# A nanobody against the strands of a PqqD family protein

The target was a bacterial protein of the PqqD family, possibly a single domain of a longer chain.

Target sequence: MRRFNQGYFQKAGYSTQKRKGMTDPVYKQNKEVIFRQEQEEAILFNPDNSDIVFINSTGCFIWDLCNGKNSQKDIIDTMLNEFDTTKDKAEEDLSKFLSDLESRKFVEKVQ

Starting nanobody: DVQLQASGGGSVQAGGSLRLSCVASQNLSLFFALGWYRQVPGSQRERVALILDDYTKYAGSVEGRFTISRDNAKNSIYLQMNNLKPEDSAVYYCRAQNRNNYWGQGTQVTVSS

The two are predicted to dock like this:
């Protein structure tokens, strides 16, 4: 059982605000985003807006699941199998993480 | 503590060339992304060129005329500017990014017609 790191950015707490939405959207990585693995963390760079985020190993795990096929529910189920966390905590943290990535154009919703 | 020292600016006639240099006080491998920006008075800084490993990206207005490069052994970032135009006149700033953003002090480029 992997240790669950709260937050998925290296500056944790940034996305602690609000769970929202009652939909279960599917997200897909923006194919223009550059991903670089740096040991236990990674960097996402959006060349269109010069935005850079640093994500930890848990964030990398979630990033890999943003393939246009997994709903948030599917990702949460996978997280509960792989990490020592609760459903409520996983839901809250995941929702904030994906919303932040979408607003910064690292991922996009698939209809 | 990271310091960036930009140099190579100056005055040149339209059609001329300049090469800007930016020396970092630390190994360039400490940074994820390196770039050059420019600013005219009264405007926001705009990105001119970006380099990340082998990936480069240029502003449309300078593509084909400007080339960003790096020399890790010299901790240096360069901007080769060819076929300069009066609208390229600005203060040019180098930028290095990791978790923090570091900026050079700027170097003035003036292109006369």
């Amino acid at each position: 059982m992997r240790r669950f790191n709260q937050g998925y950015f290296q500056k944790a707490g940034y996305s602690t605000q609000k769970r929202k939405g009652m939909t279960d959207p599917v997200y897909k990585q923006n194919k223009e985003v550059i991903f670089r693995q740096e040991q236990e963390e990674a960097i996402l760079f959006n060349p269109d807006n010069s935005d850079i985020v640093f994500i930890n190993s848990t964030g990398c795990f979630i990033w890999d699941l943003c393939n246009g096929k997994n709903s948030q529910k599917d990702i949460i189920d996978t997280m509960l199998n792989e990490f020592d966390t609760t459903k409520d905590k996983a839901e809250e943290d995941l929702s904030k993480f994906l919303s932040d990535l979408e607003s910064r154009k690292f991922v996009e919703k698939v209809q | 503590d990271v310091q960036l020292q930009a140099s190579g600016g100056g005055s040149v006639q339209a059609g001329g060339s300049l090469r800007l240099s930016c020396v970092a006080s630390q190994n360039l491998s400490l940074f994820f992304a390196l770039g050059w920006y420019r600013q005219v008075p009264g405007s926001q800084r705009e990105r001119v060129a970006l380099i990340l490993d082998d990936y480069t990206k240029y502003a449309g207005s300078v593509e084909g005329r400007f080339t960003i490069s790096r020399d890790n052994a010299k901790n240096s970032i360069y901007l080769q500017m060819n076929n300069l135009k009066p609208e390229d006149s600005a203060v040019y700033y180098c930028r290095a990014q990791n978790r923090n953003n570091y900026w050079g002090q700027g170097t003035q480029v003036t292109v006369s017609s």

Both chains are numbered sequentially, so nanobody positions do not follow an antibody scheme. All structures here were computed, and every statement about binding comes from a prediction rather than a measurement.

The site lay mostly on strands, where target I34, I43, F45, I52 and F54 formed a hydrophobic patch, bordered by R36, E38, E41 and a loop carrying P47. At the start, nanobody F32 in CDR1, L50, L52 and Y55 in CDR2, and Q97 in CDR3 covered the patch. Nanobody D53 and R99 formed salt bridges with target R36 and E41, respectively, and framework R47 hydrogen-bonded to the target's P47 backbone and S50. Each variant was built on the best design so far and compared with it. All substitutions were in the nanobody.

## CDR3 and the central patch

The first variant, N98Y in CDR3, scored far above the starting design. The asparagine had only grazed target F54, whereas the tyrosine lay against target I43 and F54 and hydrogen-bonded to E38. A ring with a polar tip probably suited this boundary between hydrophobic and acidic surface. Y98 was carried forward.

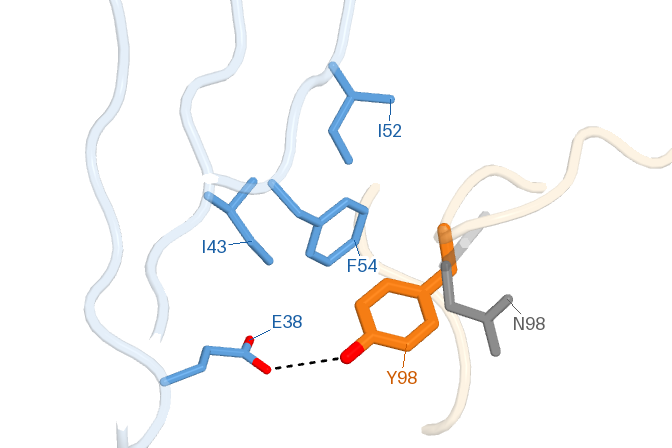
N98Y near target E38, I43, I52 and F54, with the old side chain gray, the new one orange and target residues blue, as in all close-ups. Only one of the repeated predictions is pictured each time, with dashes for its possible hydrogen bonds; the text counts only contacts that most of the models share.

Combining F32M in CDR1 with L50W and D53M in CDR2 was predicted to be strongly deleterious. F32 had rested on target R36, I43, F45 and I52, L50 on target F45 and P47, and D53 had paired with target R36. The variant could not be placed reliably, so its contacts are unknown. It gave up a ring and a charge while adding bulk at position 50, and any of these might have mattered.

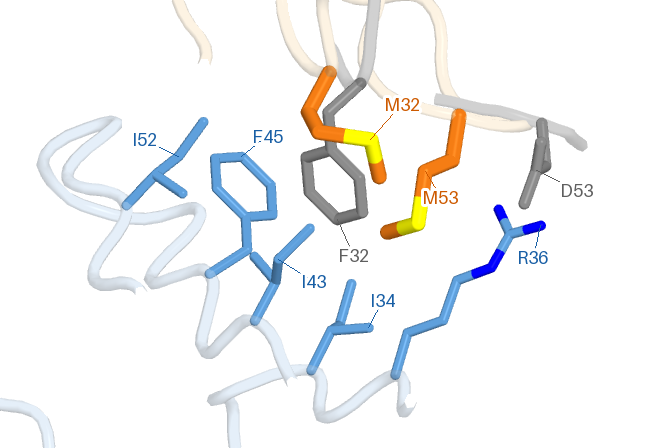
F32M and D53M with target I34, R36, I43, F45 and I52.

The CDR2 substitutions L50A, L52F and D53E together scored far below the best design so far. F52 still met target I34 and F45, and E53 retained the salt bridge to target R36. The alanine, however, no longer held target F45 and P47, and nanobody K57 also left P47. Poorer coverage of that corner is a plausible cause, although L50A was not tested alone.

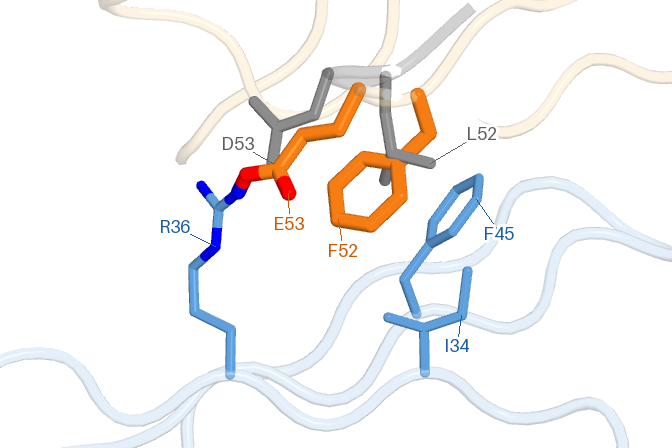
L52F and D53E beside target I34, R36 and F45.

In CDR3, R95P with Y98R was also predicted to be highly deleterious. R95 had only brushed target S50, while Y98 had engaged target E38, I43 and F54. No trustworthy complex emerged. Proline may have distorted the base of the loop, or arginine may have been a poor replacement for the ring.

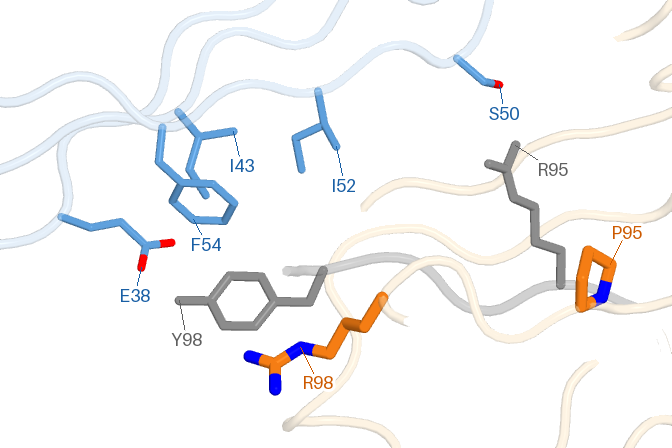
Y98R and R95P laid onto the earlier design's pose, with target E38, I43, S50, I52 and F54.

On its own, A33V in CDR1 scored below the best design so far. Both side chains touched target F45, but with valine, nanobody Q97 gained contact with target I52 and Y98 lost its hydrogen bond to target E38. In this setting the branched side chain may have nudged CDR3 out of place. The N98Y design remained the parent.

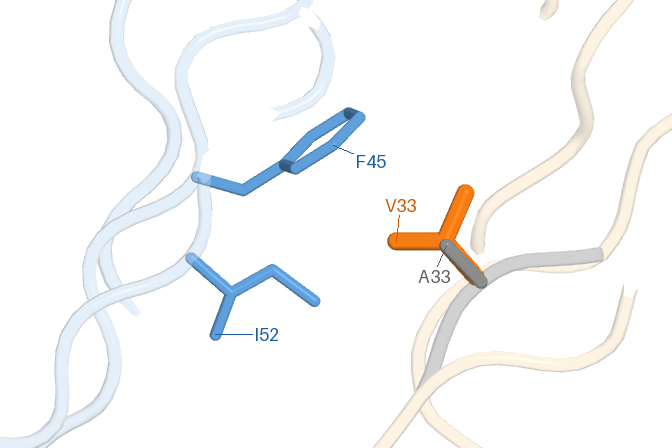
A33V next to target F45 and I52.

## The patch and its charged flanks

A variant with one substitution in each CDR, F32V, K57H and R99Q, scored far below that parent. F32 had covered the middle of the patch, K57 had met target P47 and D48, and R99 had joined target E41 and F54. The modelled placement was unreliable. The variant shrank a central side chain and removed the charges behind both the D48 and E41 salt bridges, and these effects cannot be separated.

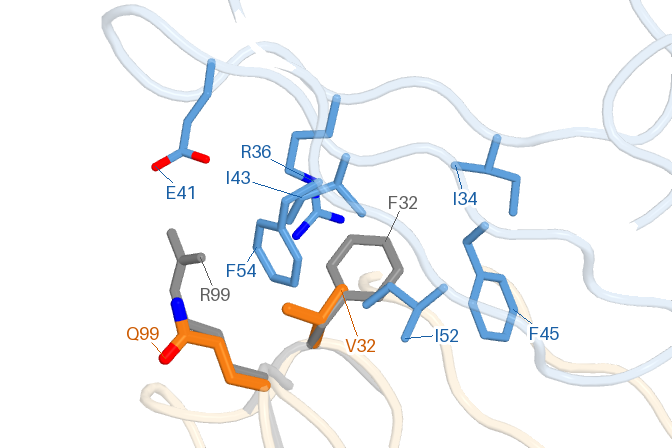
F32V and R99Q laid onto the earlier design's pose, with target I34, R36, E41, I43, F45, I52 and F54.

Pairing L50Q with R99L was predicted to be severely deleterious, again without a dependable pose. Glutamine put a polar amide where leucine had met target F45 and P47. Leucine at 99 might still have suited target F54, but could not pair with E41. Either mismatch could have contributed.

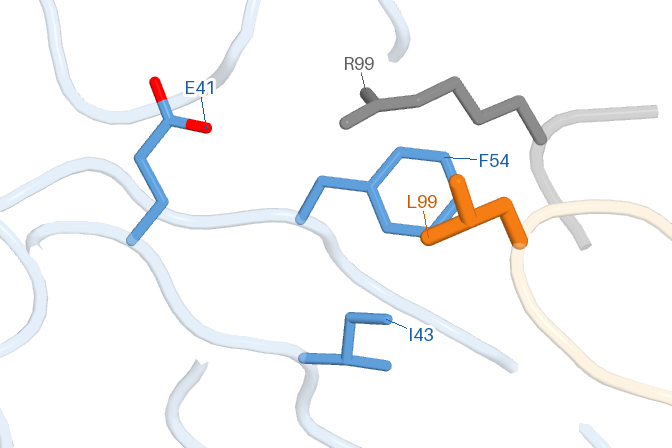
R99L near target E41, I43 and F54.

The single substitution F32R scored far below the best design so far, and the nanobody's position became uncertain. The phenylalanine had lain across target I43, F45 and I52, next to R36. An arginine there would bring charge onto hydrophobic surface and close to a like charge, which probably explains why this arrangement did not tolerate it.

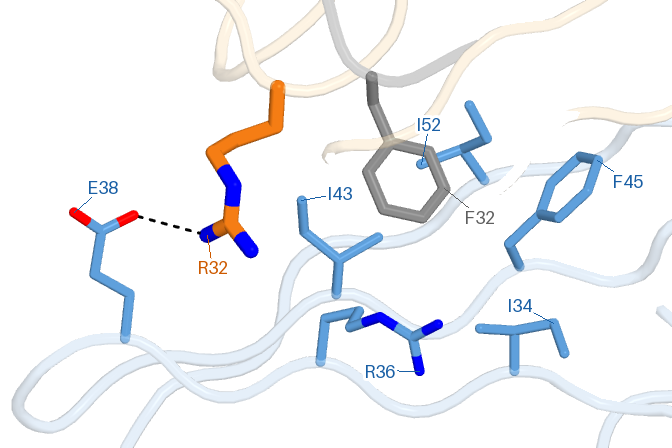
F32R among target I34, R36, E38, I43, F45 and I52.

Y98G was predicted to be deleterious, though less so than F32R. Glycine only skimmed target I52 and F54, giving up the tyrosine's packing and its hydrogen bond to target E38. This supported the idea that the ring was useful with the loops as they then stood.

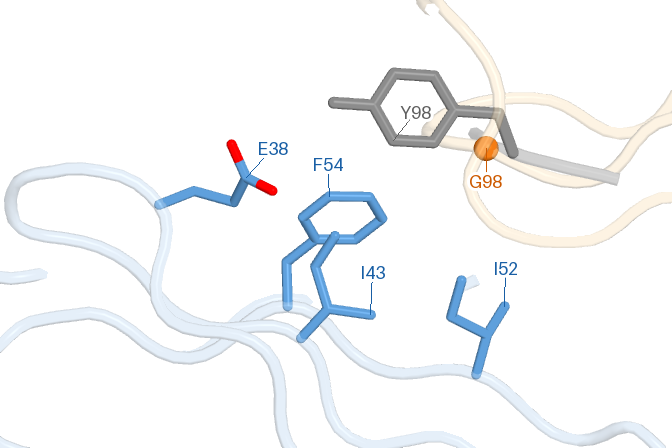
Y98G with target E38, I43, I52 and F54.

With L50R alone, the design scored far below its parent and had no credible placement. The leucine had sat against target F45 and P47, neither of which offers a partner for a charge. Together with the variants containing tryptophan, alanine or glutamine here, this suggested a preference for a medium-sized hydrophobic side chain. The parent still carried only N98Y.

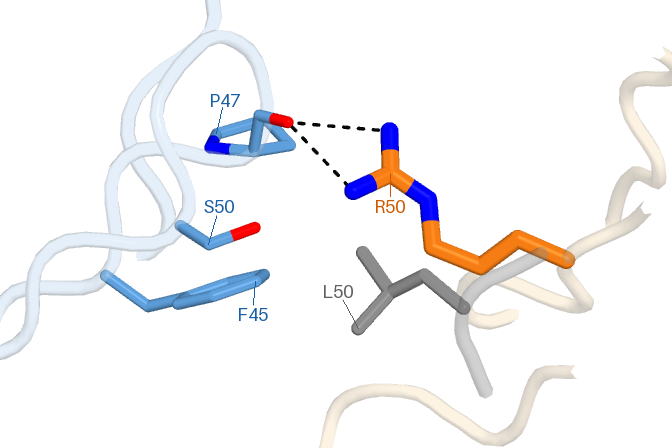
L50R beside target F45, P47 and S50.

## The strand around target R36

The CDR1 pair F31L and A33V scored above the best design so far, and the pose shifted. F31 had made no persistent contact, but L31 nestled against target R36, Q37, E38, E41 and I43. V33 reached target I52 as well as F45. Nanobody F32 withdrew from target R36, I43 and F45, while L52 extended to target R36 and I43, and D53 lay closer against R36.

Since A33V alone had been unfavorable, the gain probably depended on the leucine, either by itself or in cooperation with the valine. Both were carried forward.

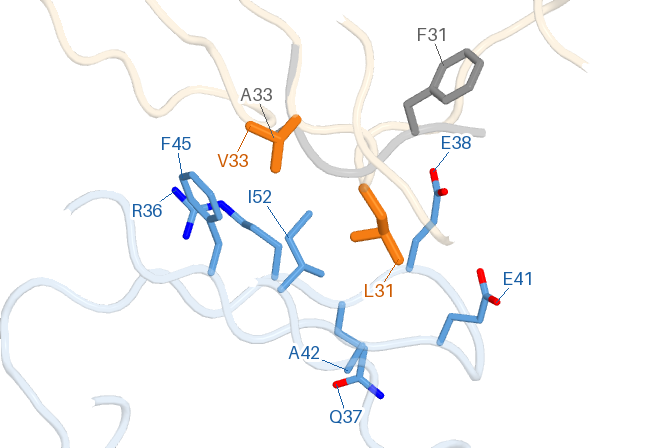
F31L and A33V, with the old binder laid onto the new pose, near target R36, Q37, E38, E41, A42, F45 and I52.

D54W in CDR2 was predicted to be strongly deleterious. The aspartate had formed a salt bridge with target R36, whereas the tryptophan made only glancing contact with target I34. Nanobody L31 also lost target R36, Q37 and E38, and F32 resumed its earlier contacts. Replacing a small polar partner of the arginine with a large ring apparently undid the new CDR1 arrangement.

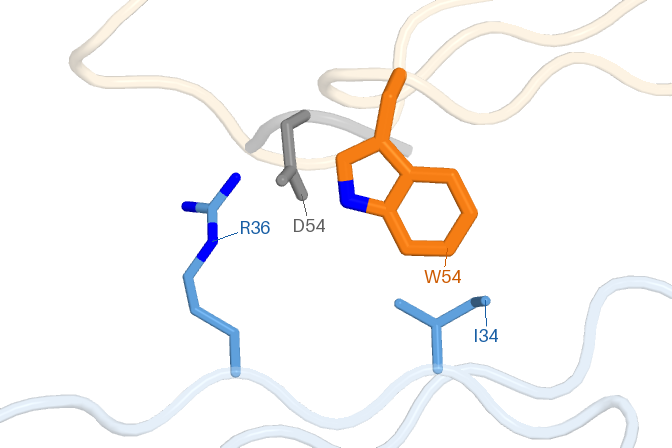
D54W near target I34 and R36.

Introducing L52W in CDR2 and Q97F in CDR3 gave a variant that scored far below the best design so far. L52 had fitted among target I34, R36, I43 and F45, and Q97 had touched target I52 and hydrogen-bonded to the S50 backbone. No convincing pose was found. The rings may have crowded the interface, and phenylalanine could not supply the glutamine's hydrogen bond.

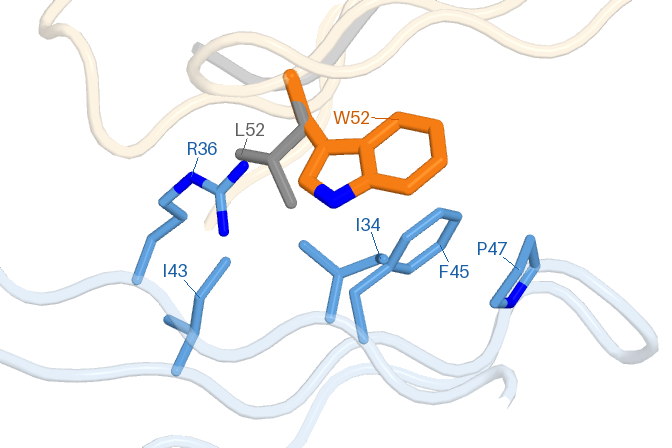
L52W laid onto the earlier design's pose, with target I34, R36, I43, F45 and P47.

Together, L31S, D54Y and Y55H were predicted to be highly deleterious. S31 hydrogen-bonded to target E38 but lost the leucine's broad packing. Y54 had no lasting contact in place of the salt bridge to target R36, and H55 kept target I34 but not P47. A few contacts formed elsewhere, but nanobody V33, L52 and Y98 each lost one, so the damage seemed widely spread. The design with L31, V33 and Y98 stayed in place.

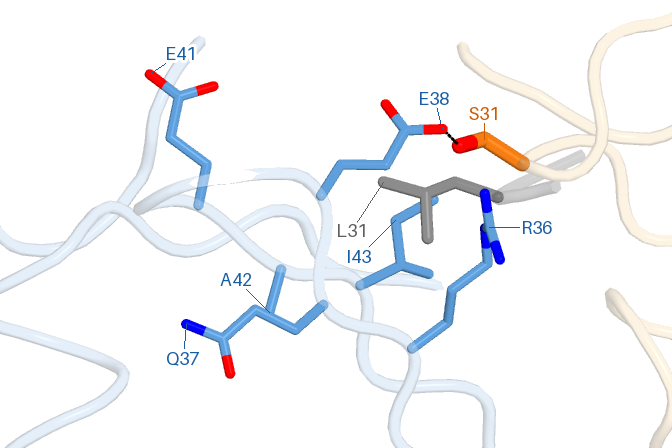
L31S with target R36, Q37, E38, E41, A42 and I43.

## The rim of the site

The variant combining L30R, Y55W and Y98S, one in each CDR, scored above the best design so far. L30 had just brushed target E38, while R30 hydrogen-bonded to the backbone of target Q37. W55 kept target I34 and P47 and added F45, as suits a broader ring on hydrophobic surface. S98 gave up the tyrosine's hydrogen bond, by then to target E41, and only grazed target I52 and F54.

Meanwhile nanobody L31 spread onto target A42 and F54, perhaps making the tyrosine dispensable, although nanobody R47 lost target S50 and K57 lost target P47. No substitution can take sole credit, and all three were carried forward.

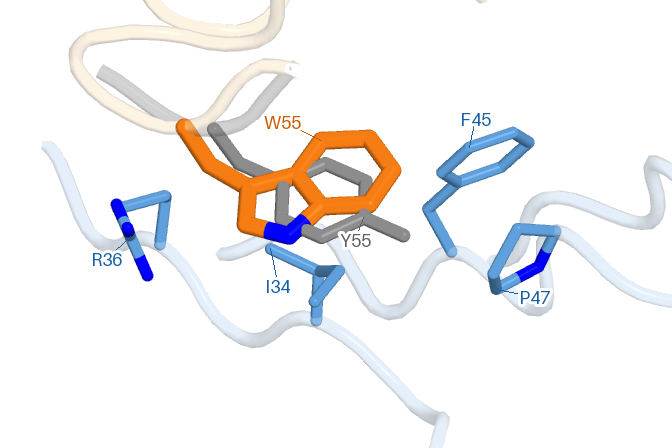
Y55W against target I34, R36, F45 and P47.

The reversion L31F scored far below this new parent. The leucine had reached from target R36 across to F54, but the phenylalanine made no stable contact. The pose shifted, with nanobody L52 leaving target I43 and F45 and D53 losing its packing against target R36. This isolated the importance of L31 and suggested that its shape mattered, since both side chains are hydrophobic.

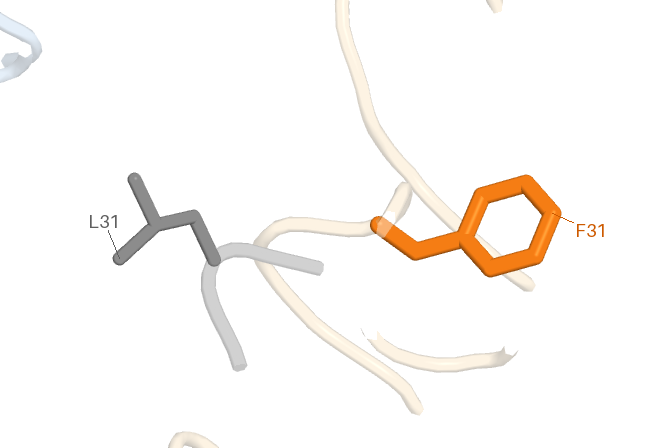
L31F with the old binder laid onto the new pose, where no target residue is close enough to be drawn.

W55F, S98L and R99F in combination were predicted to be severely deleterious. F55 kept target I34 and P47 but lost F45, L98 made only marginal contacts, and F99 retained target F54 without the salt bridge to E41. Nanobody L31 lost target A42, I43 and F54, and R30 came close to the like-charged target R36. Polar contacts regained by nanobody R47 and K57 evidently did not compensate.

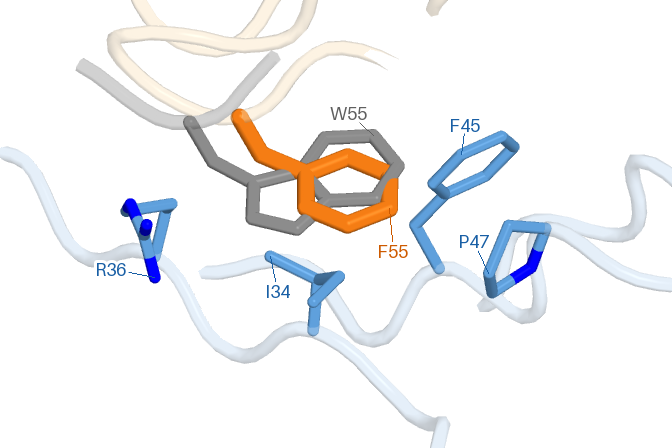
W55F beside target I34, R36, F45 and P47.

L52Q with R99M also scored far below the best design so far, and its position on the target was unresolved. Glutamine brought a polar group to where leucine had met target I34, R36, I43 and F45, while methionine lacked the charge to pair with target E41. Both were plausible liabilities.

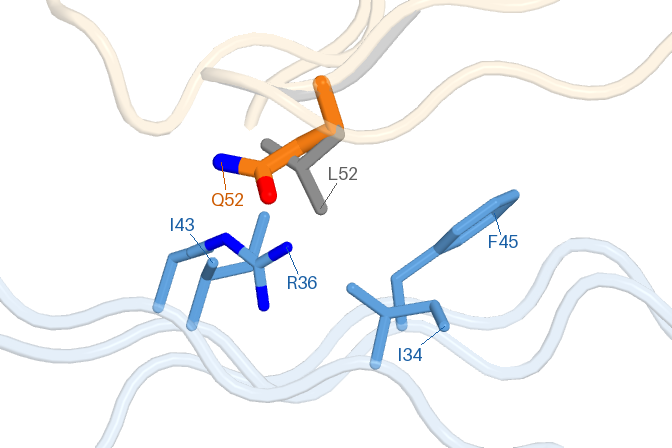
L52Q laid onto the earlier design's pose, with target I34, R36, I43 and F45.

D54N was predicted to be neutral. The salt bridge to target R36 became a hydrogen bond, and nanobody R47 regained its bond to target S50. With D53 still supplying a negative charge, a small polar partner at 54 seemed sufficient. The substitution was not carried forward.

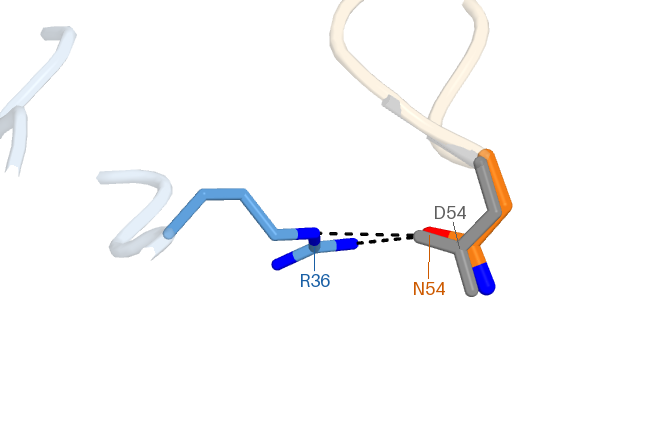
D54N next to target R36.

## What the target wants from a binder

The best design overall carried L30R, F31L, A33V, Y55W and N98S. It scored far above the start, and its predicted interface was confident.

Final nanobody: DVQLQASGGGSVQAGGSLRLSCVASQNLSRLFVLGWYRQVPGSQRERVALILDDWTKYAGSVEGRFTISRDNAKNSIYLQMNNLKPEDSAVYYCRAQSRNNYWGQGTQVTVSS

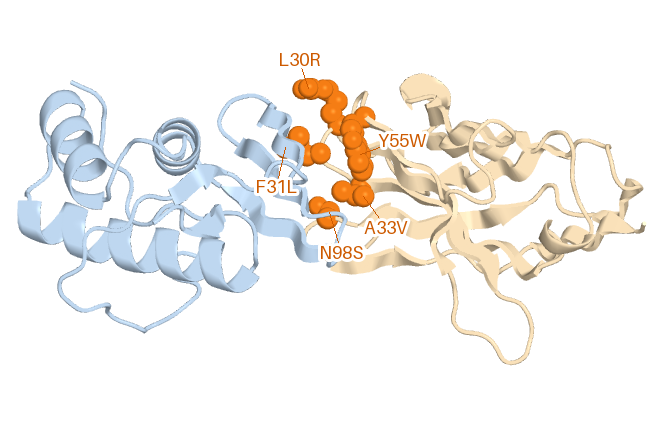
The final complex, with the target pale blue, the binder pale orange and side chains that differ from the start as orange spheres.

The predictions favored aliphatic side chains over the target's hydrophobic strands. The clearest case was nanobody L31, spanning target R36 to F54, followed by L50 on target F45. Nanobody L52, V33 and Q97 filled out the patch, and the broad ring of W55 covered target I34, F45 and P47.

Around the edge, the favored design offered complementary polar groups: nanobody D53 and either aspartate or asparagine at 54 for target R36, R99 for target E41, and R30 and R47 for the target backbone. Every variant lacking R99 fared badly, though each carried other substitutions too.

The predictions argued against arginine at nanobody positions 32 and 50, phenylalanine at 31 and tryptophan at 54. Other preferences depended on context: V33 appeared in an improved design only alongside L31, and Y98 helped early but was later given up, so such positions are best reassessed whenever the pose moves.